Reading a minibinder interface through its side chains

The target, an aldehyde-activating protein from Sphingomonadaceae: MPAPYTGSCQCGAVKAIISGEPIAVRQCWCRQCQKLTGGPATANAMFLLKDIEMTGELVDSGYTAASGNAYRQLRCASCGNPVMGDSSGRPHARIIRLGFLDEGHGLKPTAAIWLSEAPDWAEVAEGVERFEGQPPPPPQAVG

The starting design, a 63-residue minibinder: DPEEREYRVAENMLFFLLEEYSDNGSLSEENKKNLDEVVRILKKYPEMGFTTRELERIKKRLQ

Co-folded model of the target and the binder:
Amino acid sequence: MPAPYTGSCQCGAVKAIISGEPIAVRQCWCRQCQKLTGGPATANAMFLLKDIEMTGELVDSGYTAASGNAYRQLRCASCGNPVMGDSSGRPHARIIRLGFLDEGHGLKPTAAIWLSEAPDWAEVAEGVERFEGQPPPPPQAVG
Amino acid sequence: DPEEREYRVAENMLFFLLEEYSDNGSLSEENKKNLDEVVRILKKYPEMGFTTRELERIKKRLQ
């Protein structure tokens, strides 16, 4: 489905309209993402920050991971719904959680990353490109 | 690291081109040529950023 994309958190306090197409759409199976969802991978679409109009209060539960990224995990301040993340290495982009987008958006992951950390019950759909880690090395390491 | 610098410069240019496309609905003829070069460079470092499939999709979209 072409832009625009709309999204809202479960309580309705955070809303967004995204006027551009995603740069990349991926699943991430790292342990931090599993903890974020409470089970499986996150599913994510990268958009240009300038294309995102967002309202509502967010709280940050991110950290600098041993994987080397300063990372924000932004959630609705009221209901806790995961909304988006970002990385210090890509200040002009945001990583929108597909579950935040309204139904019918049509976006599908084309790659799954960090499969080396995935649980043995994880399944990845046919046609999705598989990576044991991230396609790039981390842009920086902790230390 | 010279490889990381080359990657970072090319990735910054990619985002610049993505933003121009977003603003204008197209790239200038000069920036279509820059896109080809940027994608060529980024493909040298598939482990540093975008996959080859992602770069090909971006290139197709911005042409």

The site combines a nonpolar patch, target I23, M46 and L48, with charged neighbors including R26, K50 and R90. The binder meets it with helix 1, helix 3 and the loop before helix 3. All structures and binding outcomes here are computed, not measured. Each step alters the template, meaning the best design so far, and is compared with it. Changes made together share their outcome, so explanations are inferences.

Step 1 makes L18V and E47L. With these introduced, predicted affinity falls sharply. Binder L18, in helix 1, rests against target I23 and L48, while loop residue E47 only grazes target P135 to P137. The variant has no reliable placement on the target. Valine may be too short to reach the nonpolar patch.

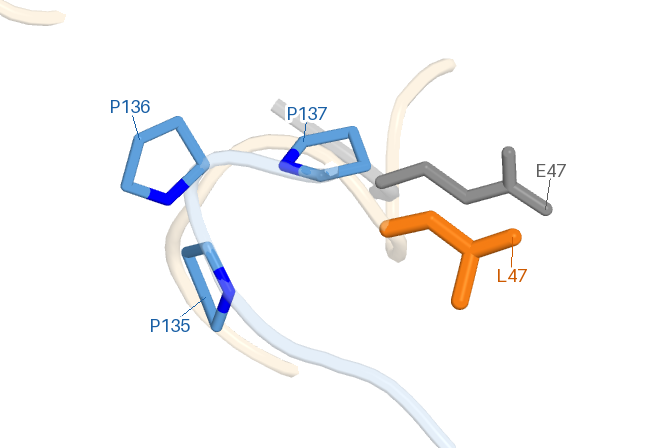
E47L near target P135, P136 and P137, with the old side chain gray, the new one orange and target residues blue. These views use one predicted model apiece and draw its polar contacts as dashes; only those that persist from model to model count as bonds in the text.

Step 2 makes E11D and R61E. Once they are in the sequence, affinity is expected to be much lower, and no dependable complex emerges. Binder E11, in helix 1, forms a salt bridge with target R90, which the shorter aspartate may struggle to reach. Binder R61, in helix 3, lies against target E21 and hydrogen-bonds to the P22 backbone, so glutamate there could bring like charges together.

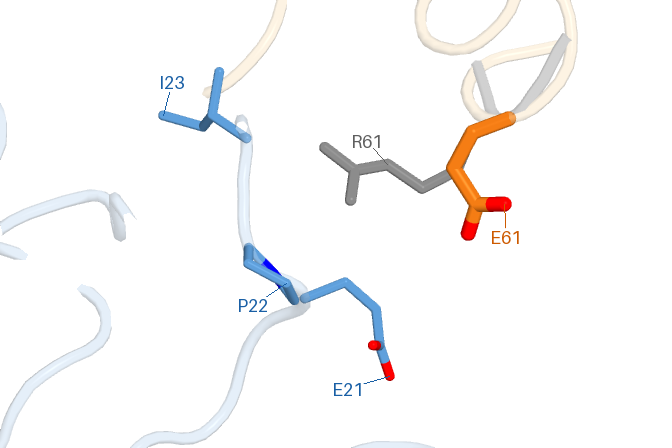
R61E, overlaid on the template's pose, beside target E21, P22 and I23.

Step 3 makes E54D and R61I. The modelled variant is seemingly a far weaker binder, with an uncertain position. Binder E54, in helix 3, lies against target A24 and pairs with R26. Aspartate keeps the charge but shortens the reach, and isoleucine cannot supply R61's side-chain hydrogen bond.

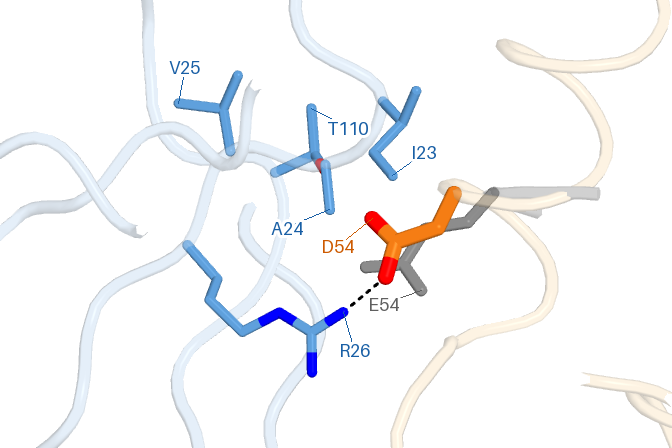
E54D near target A24, V25 and R26.

Step 4 makes E11K and D23S. These are predicted to leave the binder much less potent, and it finds no settled position. Both remove salt bridges from helix 1. Lysine would face target R90 with the same charge, and serine has no charge to offer target K50.

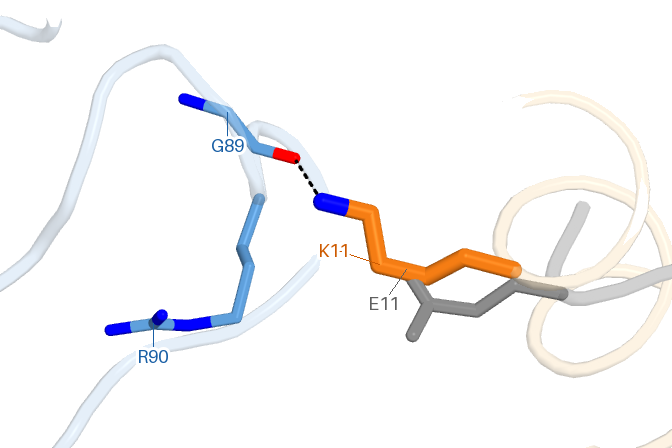
E11K beside target G89 and R90.

Step 5 makes T51E and R57T. With these introduced, computed affinity drops steeply and the placement becomes unreliable. Binder T51, in the loop, sits against target F131, an aromatic surface that may suit a charged glutamate poorly. Binder R57, in helix 3, only brushes target T110.

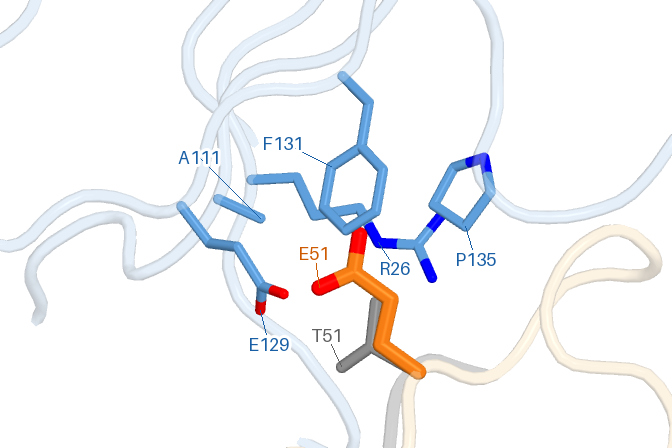
T51E, overlaid on the template's pose, near target R26, E129 and F131.

Step 6 makes P46V and F50Q, both in the loop. Once they are present, predicted affinity is far lower, with no trustworthy pose. Binder F50 covers target I23 and M46, and polar glutamine is a poor substitute for its ring. Binder P46 scarcely meets target P135, but its rigidity may shape the loop.

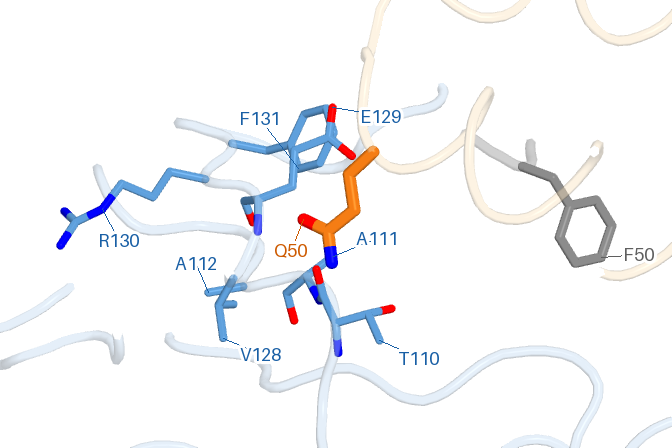
F50Q, overlaid on the template's pose, with target T110, A111, E129 and F131.

Step 7 makes R8F and R61Q. In the modelled complex, this variant seems to bind about as well as the template. Binder position 8, in helix 1, goes from grazing target G89 and P139 to having no lasting contact. Q61 loses the hydrogen bond to target P22 and only skims that residue and E21, while binder E47 now leans on target P136. Neither arginine appears essential. The starting design remains the template.

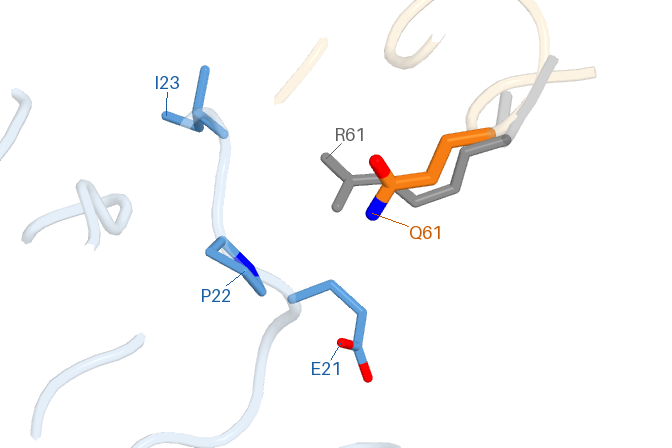
R61Q beside target E21, P22 and I23.

Step 8 makes Y7F and S22F, both in helix 1. The pair is expected to render the binder far less potent, and its placement is uncertain. Binder S22 hydrogen-bonds to target K50 and D51, whereas phenylalanine is bulky and lacks a hydroxyl. Binder Y7 has only a glancing contact with target R90, making position 22 the likelier cause.

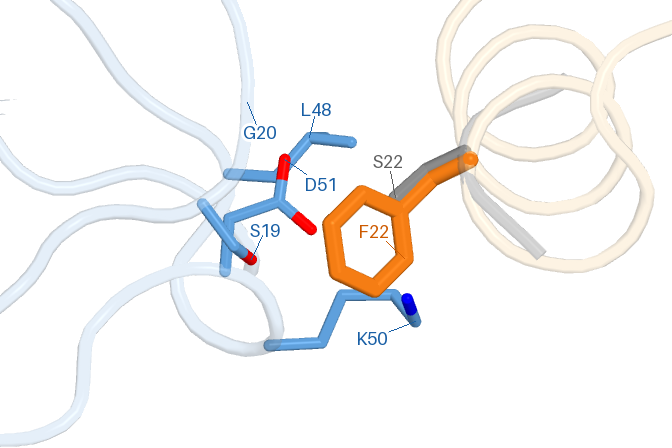
S22F, overlaid on the template's pose, near target L48, K50 and D51.

Step 9 makes F15Y and F50E. With these introduced, predicted affinity falls a long way, and no reliable complex forms. Binder F15, in helix 1, nestles among target I23, L48, R90 and A93. The changes would bring a hydroxyl and a charge to the nonpolar patch, and both are costly to remove from water.

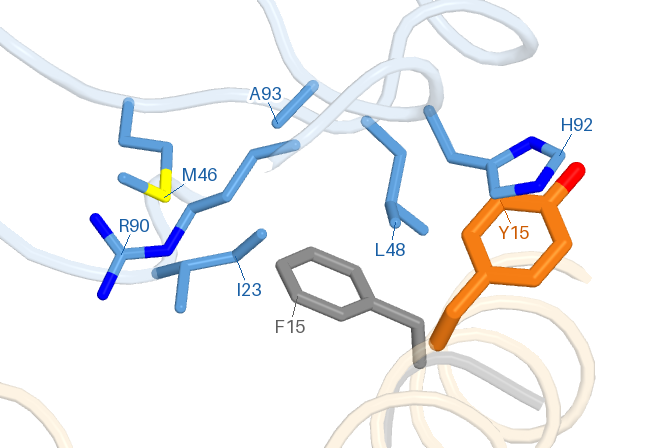
F15Y, overlaid on the template's pose, among target I23, L48, R90 and A93.

Step 10 makes F50L and E54R. Once they are in place, affinity is expected to be much lower, again without a dependable pose. Leucine stays nonpolar but offers target I23 and M46 less surface. Arginine at binder position 54 would replace attraction to target R26 with repulsion, so leucine cannot be judged separately.

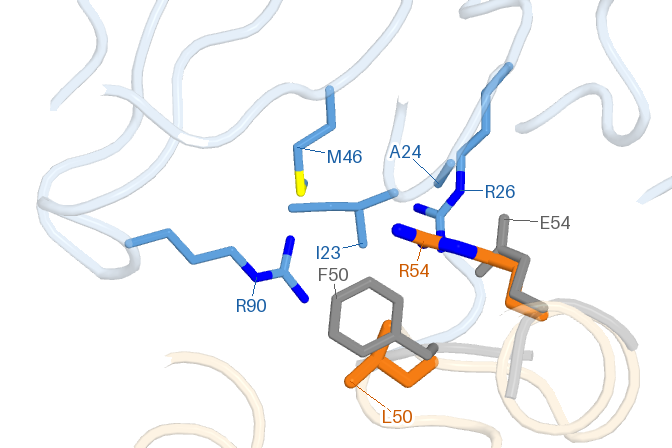
E54R and F50L, overlaid on the template's pose, near target I23, R26 and M46.

Step 11 makes L42M and R61M. The modelled variant is seemingly a stronger binder. Position 42, in binder helix 2, has no persistent target contact before or after. M61 gives up arginine's hydrogen bond and only grazes target E21 and P22. However, binder R57 now hydrogen-bonds to the backbone of target P22 and I23, and binder I58 rests on I23. Helix 3 may be seating better. This variant becomes the template.

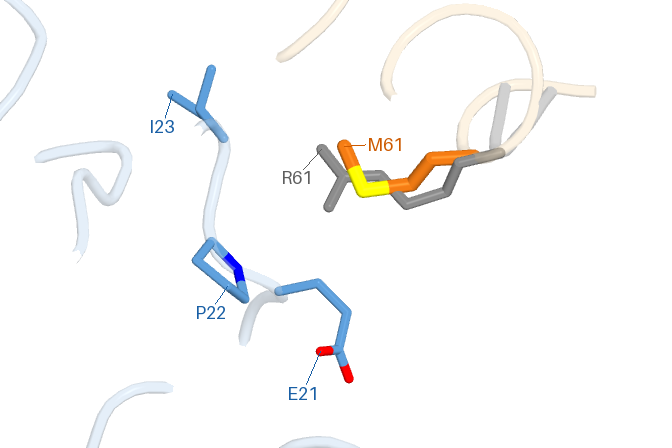
R61M beside target E21, P22 and I23.

Step 12 makes F15Y and E19Q. These are predicted to make the binder far less potent than the new template. Binder Y15 touches target H92 and A93, having left I23, L48 and R90, and binder F50 loses a contact that it makes with R90 in this template. Q19, in helix 1, still lies against target L48 and K50, but without a negative charge beside that lysine. The hydroxyl may push the ring off the nonpolar patch, which would also fit step 9.

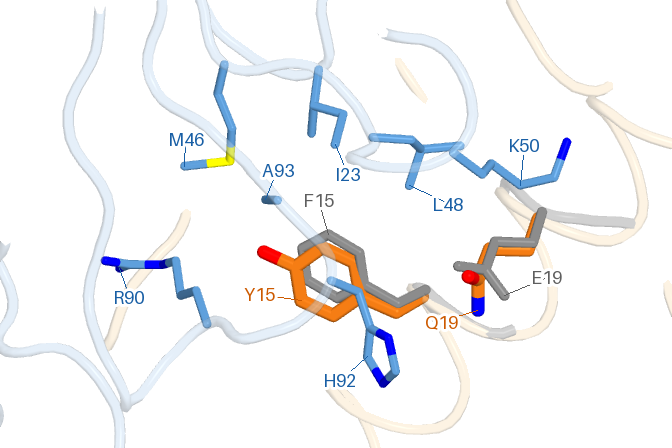
F15Y and E19Q with target I23, L48, K50, H92 and A93.

Step 13 makes R8G and E47D. With these introduced, predicted affinity rises. Binder position 8 has no lasting target contact either way, and D47 brushes target P135 and P136 just as E47 does. The contacts do not explain the gain. Both changes are carried into the template.

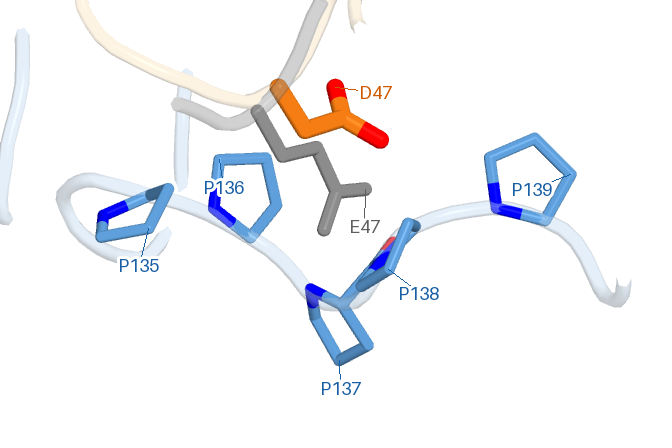
E47D alongside target P135 to P139.

Step 14 makes E19L and E54D. Once they are in the sequence, computed affinity is far lower. Binder L19 keeps target K50 but exchanges L48 for H92. D54 retains the salt bridge to target R26 yet leaves A24, and binder F50 loses target R90. New contacts, from binder S22 to target K50, D47 to F131 and R53 to T110, apparently do not compensate. Keeping a salt bridge need not preserve the fit around it.

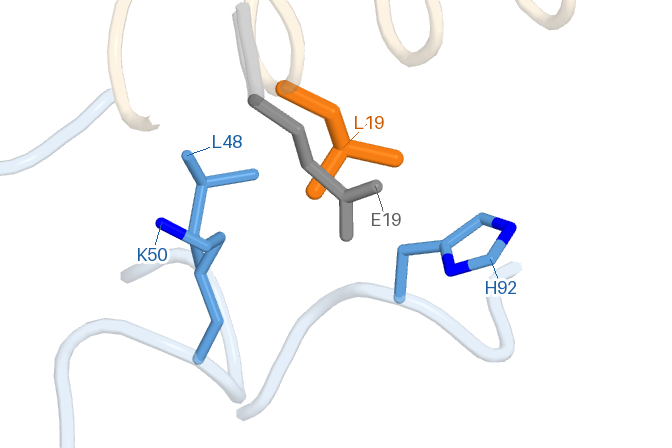
E19L near target L48, K50 and H92.

Step 15 makes D23Y and R57S. Modelled with the target, this variant appears to bind more weakly. Binder Y23 lies against target K50 but cannot form aspartate's salt bridge. S57 loses the hydrogen bond to the target P22 backbone, probably because serine is too short.

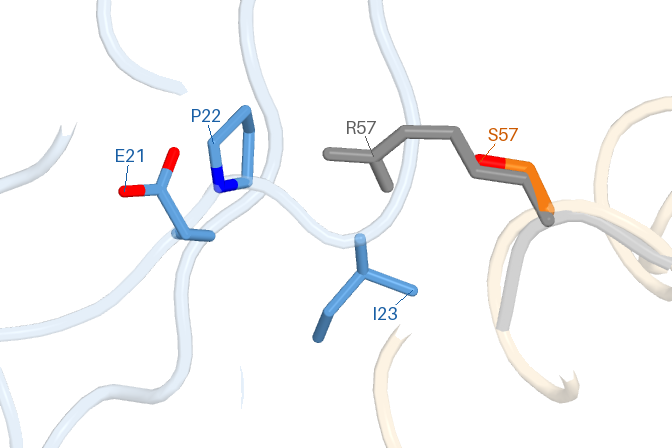
R57S near target E21, P22 and I23.

Step 16 makes E19D and R53E. The pair is expected to leave the binder much less potent. Binder D19 touches target K50 and gains a hydrogen bond to it involving backbone, but loses L48. In the template, R53 of helix 3 hydrogen-bonds to the target G127 backbone and forms a salt bridge with E129. Glutamate loses both and puts a like charge beside E129, a plausible penalty. Binder F15 and F50 also lose target R90.

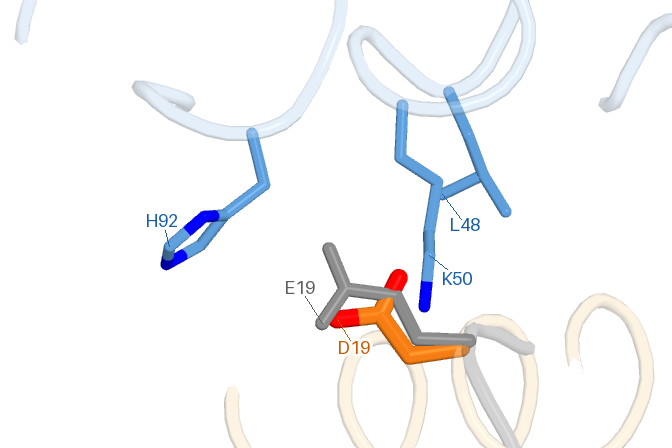
E19D near target L48, K50 and H92.

Step 17 makes E11Q and G49L. With these introduced, predicted affinity falls. Binder Q11 trades the salt bridge to target R90 for a hydrogen bond to the G89 backbone and contact with P138. In the loop, L49 keeps glycine's backbone hydrogen bond to target R26 but loses one to Q134. It now lies against R90, which binder F15 and F50 both lose, while F15 picks up target H92. Leucine may crowd the rings away from that arginine.

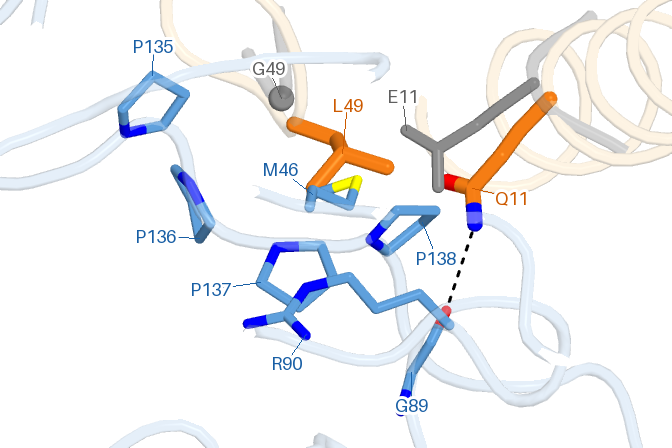
G49L and E11Q with target M46, G89, R90 and P135 to P138.

The best design is the template from step 13, carrying R8G, L42M, E47D and R61M. It is predicted to bind far more strongly than the start, with a confidently modelled interface.

Its sequence: DPEEREYGVAENMLFFLLEEYSDNGSLSEENKKNLDEVVRIMKKYPDMGFTTRELERIKKMLQ

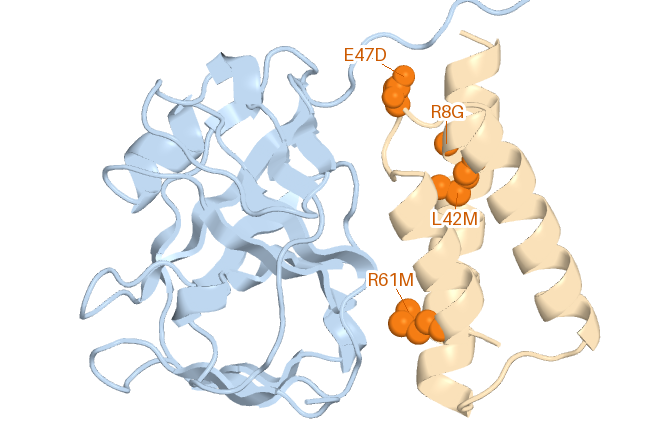
The final complex, with the target pale blue, the binder pale orange and side chains that differ from the start as orange spheres.

For this target, the predictions favor a nonpolar center, with binder F15, L18, F50 and I58 covering target I23, M46 and L48. Around it they favor complementary charges: binder E11 to target R90, D23 to K50, E54 to R26 and R53 to E129. Binder E19 has the length to lie across target L48 and K50, and R57 reaches the P22 backbone. Small residues suit the remaining contacts, with binder S22 bonding to target D51, G49 to R26 and Q134, and T51 resting on F131.

The predictions argue against polar groups at binder positions 15 and 50, bulk at 22 and 49, and shortening, neutralizing or reversing the paired charges, although none of these is tested alone. The predicted gains come with changes at the margin or away from the interface, leaving its central side chains intact.